Biochemist: The target is sarcosine oxidase subunit gamma from Alphaproteobacteria.

Its sequence is: MTPHIIPARNWPLENRLPLLATWPADRRNRLLDLSALPRFGLRGPGTTAWLIACGYPLPESMDHAIETDGMTIARLGAEEFVILADPIAGSPRLAQLRREWRDAPDPRGFDAYREESWCWLNLSGPAVPEALPLLTGIDSRIHVFGPGTVMQTRAMHMDAVLIRNERGGQPGLDMLFDIASSEYAADFIADILPDFGMGRLAG

The starting minibinder is: MSYNKKIIEKYKKEYRKEYKKYVKKNYGLEFDEKDFDEFLKYYLYMLNKHKLYGFSKKSYILLFRAILRKYFKEIKYR

Structure prediction before any mutation:
């Protein structure tokens, strides 16, 4: 007998972390699994031009991020972007962007499959700056890694995109890495960052 | 000797100071060499479990403090 009915989309931490109805207002240190929230990755020829033509402001420099219209737009390369939904206010604009891209003629960039292939974890709270060196202690840039910047580096022994920001008026870090490493990352954070209470948000 | 045992020996004086300060401040306990050695086994286990090598001295001290808090809060004195 089949033990389970498999939903159309399962997230690796969905049975491990408590579900929260909304972003916590308590300003405590938190690790949140945001993998169920909308995100979109685009890369390749035509990406930058298409986004500009659609009226989206973009970071001018690589390894920078901006917050706009309920989205975080991070620039990972000359023609590569990751766009994250605002986990607090939501991002109807991101859903619109995905529809516009789907219907647009070439050149418009290529889907980088970030919603399908990547885990999205967020650390937030006053302890975030002190946690950064524990995530990537060998990359010395971590000591000067401030809001609005991106690091593409090894963290928790994985290739990761780290986006330094502020969430809910608190220091924040978005981390994106291979979805298959989700449980390992949760184990790492539970052991090494014990001051961060763990949870997840529904998509 | 494993790499992480060498790291522990390299910073053992600092770790002893951190342990002593922590247990006195948070639990009113005096330093006990056997208790410290027991914790160092747990700390070594955590360094090995998560392959935590190549860190700066500052980062190793931060790691020690974090694992020390986890140990006392979740293992020894929940």
């Amino acid at each position: 007998m089949t033990p389970h009915i498999i939903p159309a989309r399962n997230w690796p931490l969905e049975n491990r972390l408590p579900l929260l109805a909304t972003w916590p207002a308590d300003r405590r240190n938190r690790l949140l699994d945001l993998s169920a929230l909308p995100r979109f990755g685009l890369r390749g020829p035509g990406t930058t031009a298409w986004l500009i033509a659609c009226g989206y402001p973009l970071p001018e420099s690589m390894d920078h991020a901006i917050e706009t219209d309920g989205m975080t737009i991070a620039r990972l390369g000359a023609e590569e972007f990751v766009i994250l939904a605002d986990p607090i206010a939501g991002s109807p604009r991101l859903a619109q962007l995905r529809r516009e891209w789907r219907d647009a003629p070439d050149p418009r960039g290529f889907d980088a499959y970030r919603e399908e292939s990547w885990c999205w974890l967020n650390l937030s709270g006053p302890a975030v700056p002190e946690a950064l060196p524990l995530l990537t202690g060998i990359d010395s840039r971590i000591h000067v890694f401030g809001p609005g910047t991106v690091m593409q580096t090894r963290a928790m022994h994985m290739d990761a995109v780290l986006i330094r920001n502020e969430r809910g008026g608190q220091p924040g870090l978005d981390m994106l890495f291979d979805i298959a490493s989700s449980e390992y990352a949760a184990d790492f954070i539970a052991d090494i960052l014990p001051d961060f209470g763990m949870g997840r948000l529904a998509g | 000797m494993s790499y992480n045992k060498k790291i522990i020996e390299k910073y053992k004086k600092e770790y002893r100071k951190e342990y002593k300060k922590y247990v006195k401040k948070n639990y009113g306990l005096e330093f006990d060499e056997k208790d410290f050695d027991e914790f160092l086994k747990y700390y070594l286990y955590m360094l090995n479990k998560h392959k935590l090598y190549g860190f700066s001295k500052k980062s190793y001290i931060l790691l020690f403090r974090a694992i020390l808090r986890k140990y006392f809060k979740e293992i020894k004195y929940r």

Structural biologist: All structures and binding outcomes here are computed estimates, untested by experiment.

Biochemist: Would the binder's R69Y/E74M variant bind better or worse than the starting design?

Structural biologist: Far worse, by prediction. In binder helix 3, R69 forms a salt bridge with target D195, while E74 only grazes target P194. The candidate has no reliable bound arrangement. Losing the charge pair is a plausible cause, though the two replacements are not separated. The starting design stays the parent.

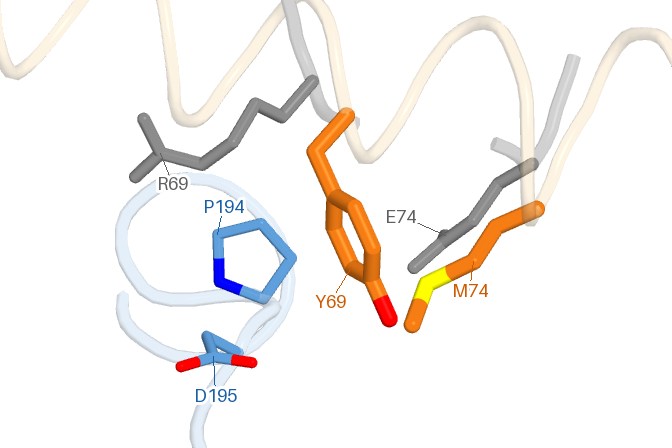
Binder R69Y/E74M beside target P194 and D195, with old side chains gray, new ones orange and target residues blue. Only one of the repeated predictions is pictured each time, with dashes for its possible hydrogen bonds; some don't hold up in repeat predictions, and the text doesn't count them.

Biochemist: Is F55I likely to be harmful to binding?

Structural biologist: Yes, it is predicted to hurt, and is dropped. This binder loop residue lies against target G137 as either phenylalanine or isoleucine, but binder L62 loses its contact with target P133. The branched side chain may shift the local fit.

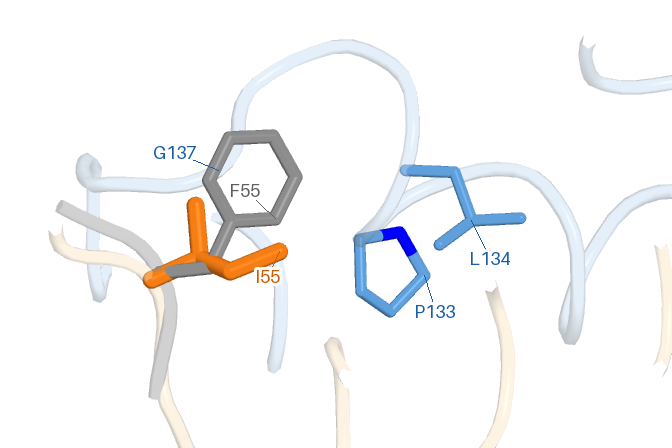
Binder F55I with target P133, L134 and G137.

Biochemist: Any binding penalty from H50Q/R69S/K70H?

Structural biologist: Yes, a large predicted penalty, so the parent stands. H50, in binder helix 2, nestles against target F188, D191 and I192 and hydrogen-bonds to D191. Binder R69 and K70 form salt bridges with target D195 and D191, respectively. The candidate cannot be placed with confidence, perhaps because it gives up a ring and two positive charges facing an acidic patch.

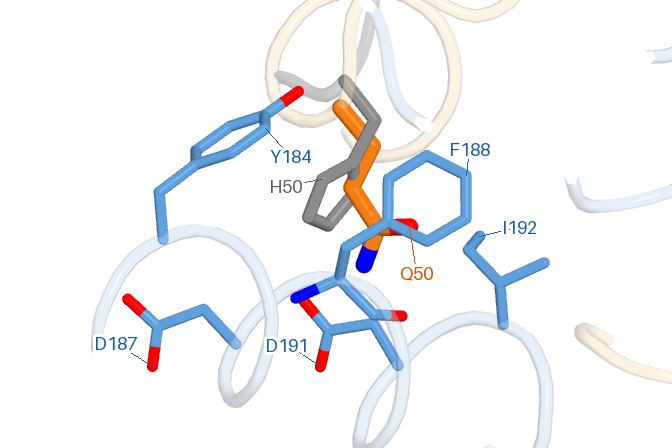
Binder H50Q, overlaid on the parent's pose, with target Y184, D187, F188, D191 and I192.

Biochemist: Does G54Y make this a better binder?

Structural biologist: Yes, a far better one in the model. The binder's loop glycine scarcely reaches target I138, whereas tyrosine rests against target L134 and G137 and hydrogen-bonds to the L134 backbone. The ring probably fills unused space while the hydroxyl anchors it. Elsewhere, binder R69 adds packing against target D195, and binder F55 leaves G137. This candidate becomes the parent.

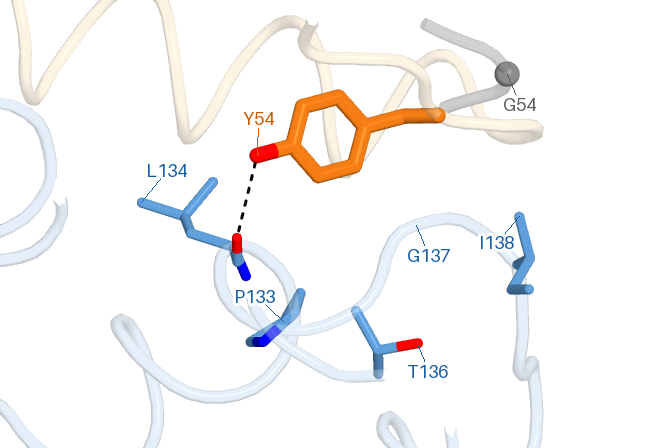
Binder G54Y with target P133, L134, T136, G137 and I138.

Biochemist: How does F55K/A66S alter the way the binder recognises the target?

Structural biologist: Predicted recognition improves, and both replacements carry forward. In binder helix 3, A66 only brushes target L134, I192 and P194, while serine hydrogen-bonds to the I192 backbone. Binder F55 lies against target I138 in the parent, but lysine finds no lasting partner. The serine's bond, gained with little added bulk, may explain the improvement, though neither replacement is tested alone.

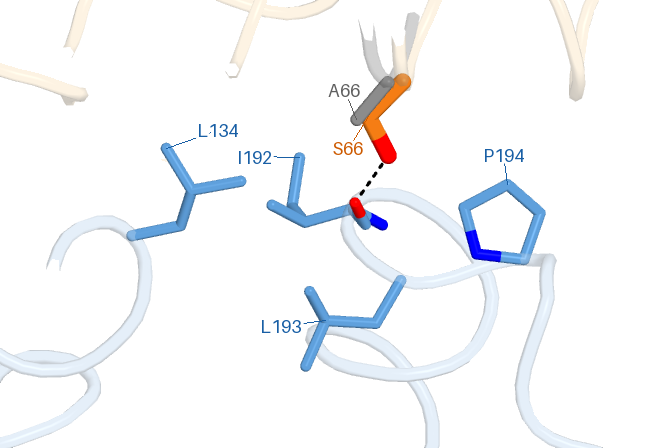
Binder A66S with target L134, I192, L193 and P194.

Biochemist: Tell me what K51G/L63T/R69E does to affinity for the target.

Structural biologist: It lowers predicted affinity sharply, so the parent stays. Binder loop position 51 keeps its backbone hydrogen bond to target H157, which needs no side chain. In helix 3, L63T trades target I192 for L134, which binder L62 now also touches. R69E turns the salt bridge with target D195 into a meeting of negative charges, and that repulsion probably contributes.

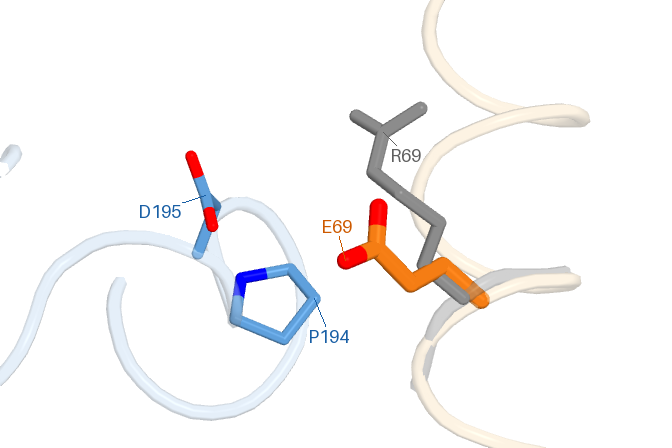
Binder R69E with target P194 and D195.

Biochemist: Would L62I/L63S bind better or worse than the parent?

Structural biologist: Much worse, the model suggests, and it is set aside. Binder position 62 switches from target E130 to L134. Binder L63 sits against target I192, but serine merely skims L134. Although binder K51 gains packing on target H157, a small polar side chain seems a poor substitute for leucine against a hydrophobic surface.

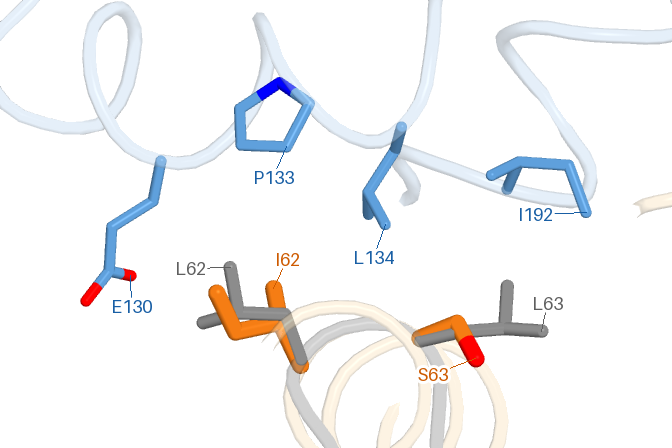
Binder L62I/L63S with target E130, P133, L134 and I192.

Biochemist: Is H50D/Y54W/L63I likely to harm binding?

Structural biologist: Yes, severe harm is predicted, and the parent is retained. No dependable complex emerges, so I can only reason from the old contacts. Aspartate at binder 50 would put a negative charge beside target D191. Tryptophan lacks the tyrosine hydroxyl suited to the target's L134 backbone, and isoleucine reshapes the contact with target I192. Any of these could matter.

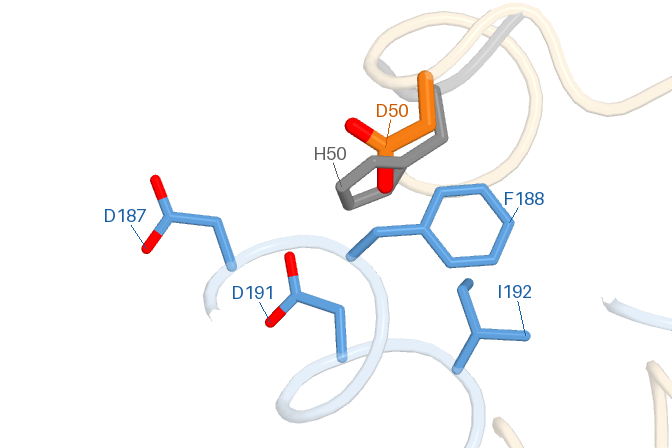
Binder H50D, overlaid on the parent's pose, with target D187, F188, D191 and I192.

Biochemist: Is there a binding penalty from M46F/L52N/R69I?

Structural biologist: Yes, a heavy computed penalty, so none is kept. In binder helix 2, M46F retains target D191 and adds I192. In the loop, L52N stays against target F188 and gains a hydrogen bond to target H157. R69I exchanges the salt bridge with target D195 for packing on P194. Meanwhile binder H50 loses F188, binder K51 loses its backbone bond to H157, and binder I67 loses I192. The new contacts apparently cannot pay for those disturbed.

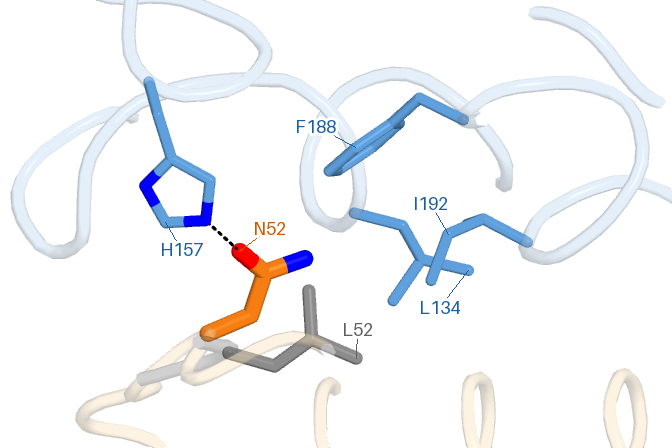
Binder L52N with target L134, H157, F188 and I192.

Biochemist: Does M46I/H50Y/K73R make it a better binder?

Structural biologist: Yes, it is predicted to, and this becomes the parent. Binder Y50 keeps the histidine's contacts, extends to target Y184 and D187, and hydrogen-bonds to the D187 backbone. Binder position 46 still touches target D191, and position 73, in helix 3, still pairs with target D195. The longer aromatic side chain covering more of the target helix is a likely explanation, but the three replacements arrive together.

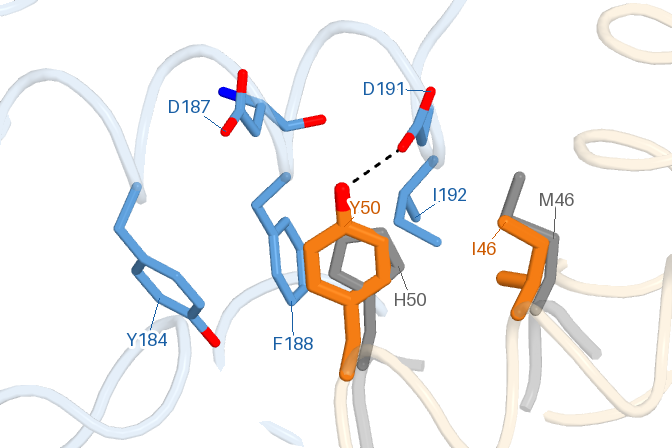
Binder M46I/H50Y with target Y184, D187, F188, D191 and I192.

Biochemist: How does R73K alter recognition of the target?

Structural biologist: Modelled recognition is about the same, and the parent keeps arginine. The salt bridge with target D195 fades to a glancing contact, binder Y54 loses target G137, and binder L62 loses target E130. These contacts appear dispensable here, which suggests that K73R contributes little to the preceding gain.

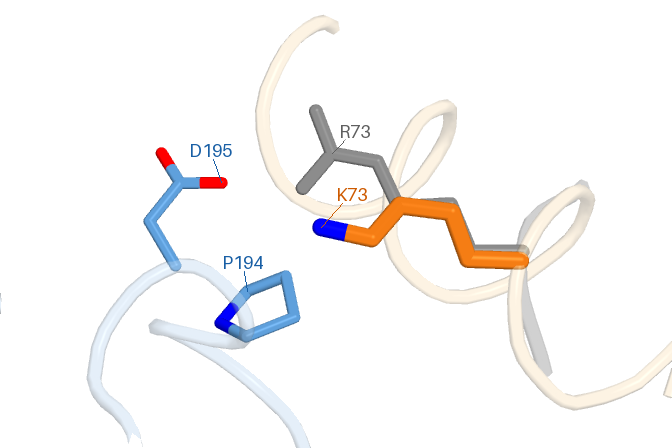
Binder R73K with target P194 and D195.

Biochemist: Tell me what Y50K/K58D/L63M does to affinity.

Structural biologist: Expected affinity falls steeply, leaving the parent in place. K58, in binder helix 3, sits near the positive target R141, so aspartate looks attractive in principle. However, Y50K removes the ring spread across the target helix, and L63M puts a more flexible chain at the contact with target I192. The candidate has no trustworthy placement, so any benefit from K58D remains unknown.

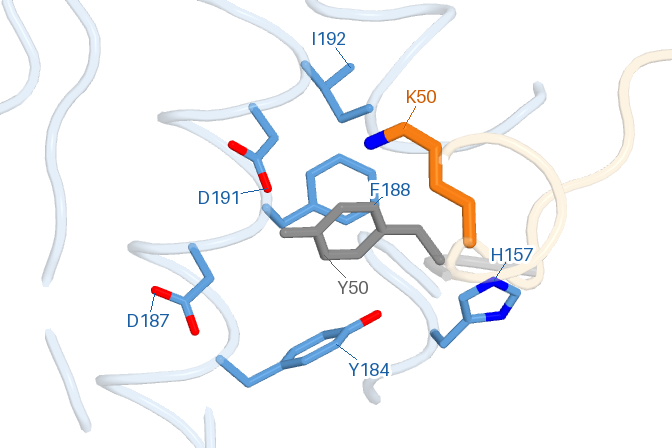
Binder Y50K, overlaid on the parent's pose, with target H157, Y184, D187, F188, D191 and I192.

Biochemist: Would the K49Y variant bind better or worse than the parent?

Structural biologist: Far worse in the prediction, so lysine stays. K49, in binder helix 2, forms a salt bridge with target D191, and with tyrosine the model finds no convincing way to dock. Because this replacement stands alone, it points directly to position 49, probably to a need for positive charge beside that aspartate.

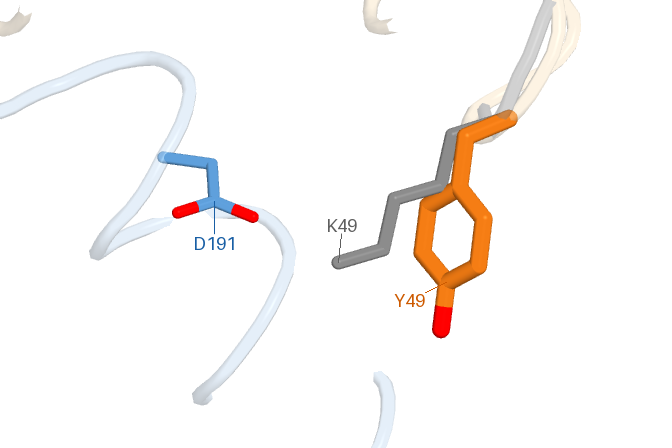
Binder K49Y, overlaid on the parent's pose, with target D191.

Biochemist: Is L63F/S66I likely to be harmful?

Structural biologist: Yes, it is predicted to be very harmful, and is discarded. Binder F63 touches target L134 as well as I192, while I66 gives up the hydrogen bond to the I192 backbone and leans on target P194. Binder K55 gains a bond to the target's G137 backbone, and binder L62 reaches L134. Yet binder I46, Y54 and I67 lose target D191, G137 and I192, respectively. The extra bulk may wedge the surfaces out of register.

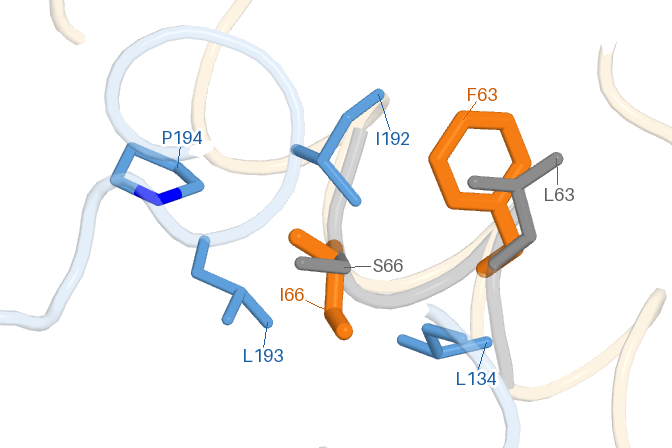
Binder L63F/S66I with target L134, I192, L193 and P194.

Biochemist: Any penalty from Y50H/Y54G/S66A?

Structural biologist: Yes, a large one by prediction, so the parent holds. Histidine at binder 50 loses target Y184 and the bond to the D187 backbone. Glycine at 54 has no stable contact, and alanine at 66 cannot bond to the target's I192 backbone. Some neighbouring packing also shifts. Undoing all three supports their combined value without showing each one's share.

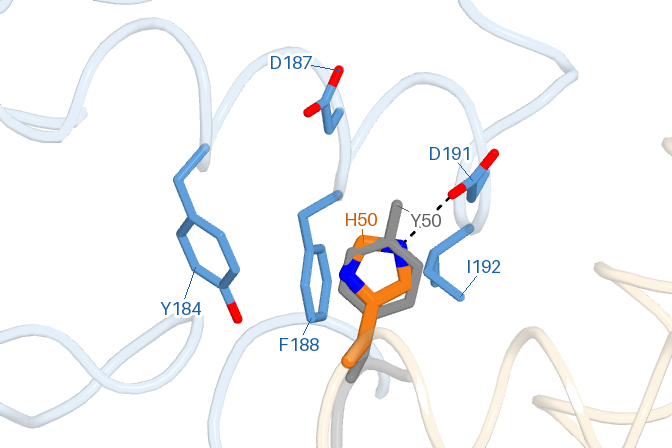
Binder Y50H with target Y184, D187, F188, D191 and I192.

Biochemist: Does L52Y/S59N/L62D make this a better binder?

Structural biologist: No, the model makes it a far worse one, and it is not adopted. In the parent, binder L52 meets target F188, S59 lightly touches target P133 and L134, and L62 lies against target E130. The candidate's bound position is uncertain. Tyrosine might crowd F188, and aspartate might be repelled by E130, but both are inferences.

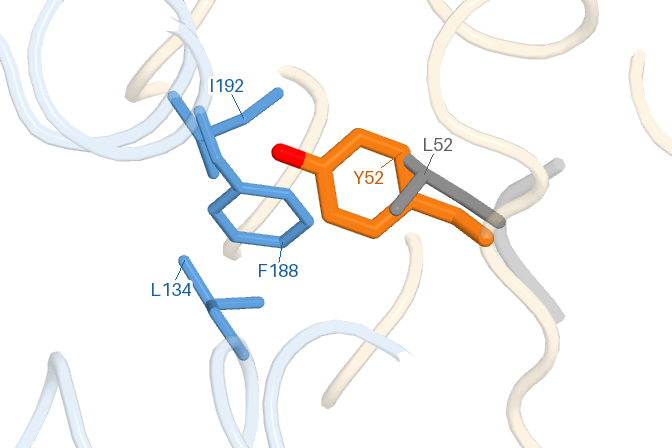
Binder L52Y, overlaid on the parent's pose, with target L134, F188 and I192.

Biochemist: How does Y54F/R73Y alter recognition?

Structural biologist: Predicted recognition worsens, so neither is kept. Binder F54 still rests on target L134 but loses the backbone hydrogen bond and the contact with target G137. Binder Y73 gives up the salt bridge with target D195 and finds no steady substitute. Since weakening that bridge with R73K is tolerated, I suspect the missing hydroxyl at 54, although R73Y also removes a charge that lysine preserves.

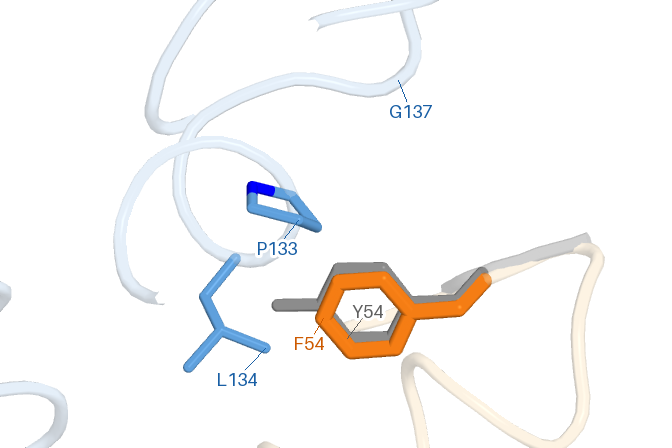
Binder Y54F with target P133, L134 and G137.

Biochemist: Which design comes out best overall?

Structural biologist: The one carrying M46I/H50Y/G54Y/F55K/A66S/K73R. It is predicted to bind far better than the starting design, with a confidently modelled interface.

Its sequence is: MSYNKKIIEKYKKEYRKEYKKYVKKNYGLEFDEKDFDEFLKYYLYILNKYKLYYKSKKSYILLFRSILRKYFREIKYR

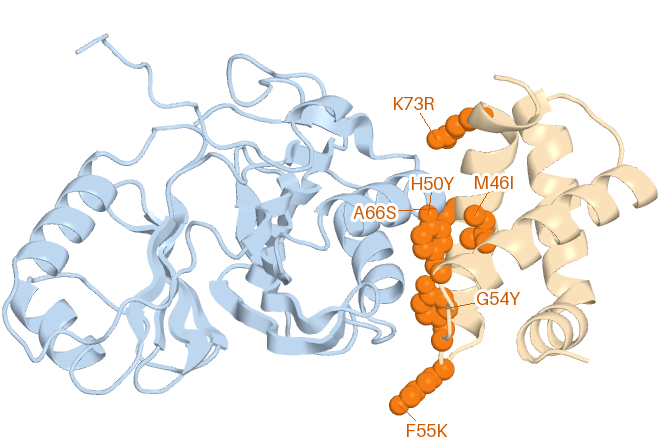
The whole final complex, with the target pale blue, the binder pale orange and side chains that differ from the start as orange spheres.

Biochemist: What does this target want from a binder?

Structural biologist: The predictions favor positive side chains facing its aspartates: binder K49 and K70 at target D191, and binder R69 at target D195. The evidence is cleanest for K49, while position 73 accepts arginine or lysine.

They also favor hydroxyl-bearing residues that reach the target's backbone. Tyrosine at binder 54, against target L134 and G137, is the clearest single gain. Tyrosine at 50, along the target helix from Y184 to I192, and a compact serine at 66, beside target I192, are supported only in combination with other replacements. Between them, binder L52, L63 and I67 supply moderately sized hydrophobic side chains against target F188 and I192.

The predictions argue against removing or reversing the charges at binder 49, 69 and 70, stripping the rings from 50 or 54, or adding bulk at 52 or 66. Leucine looks safest at 63, since every candidate that changes it fares far worse. Most of these warnings come from combined replacements, so they apply more firmly to the patch as a whole than to any one residue.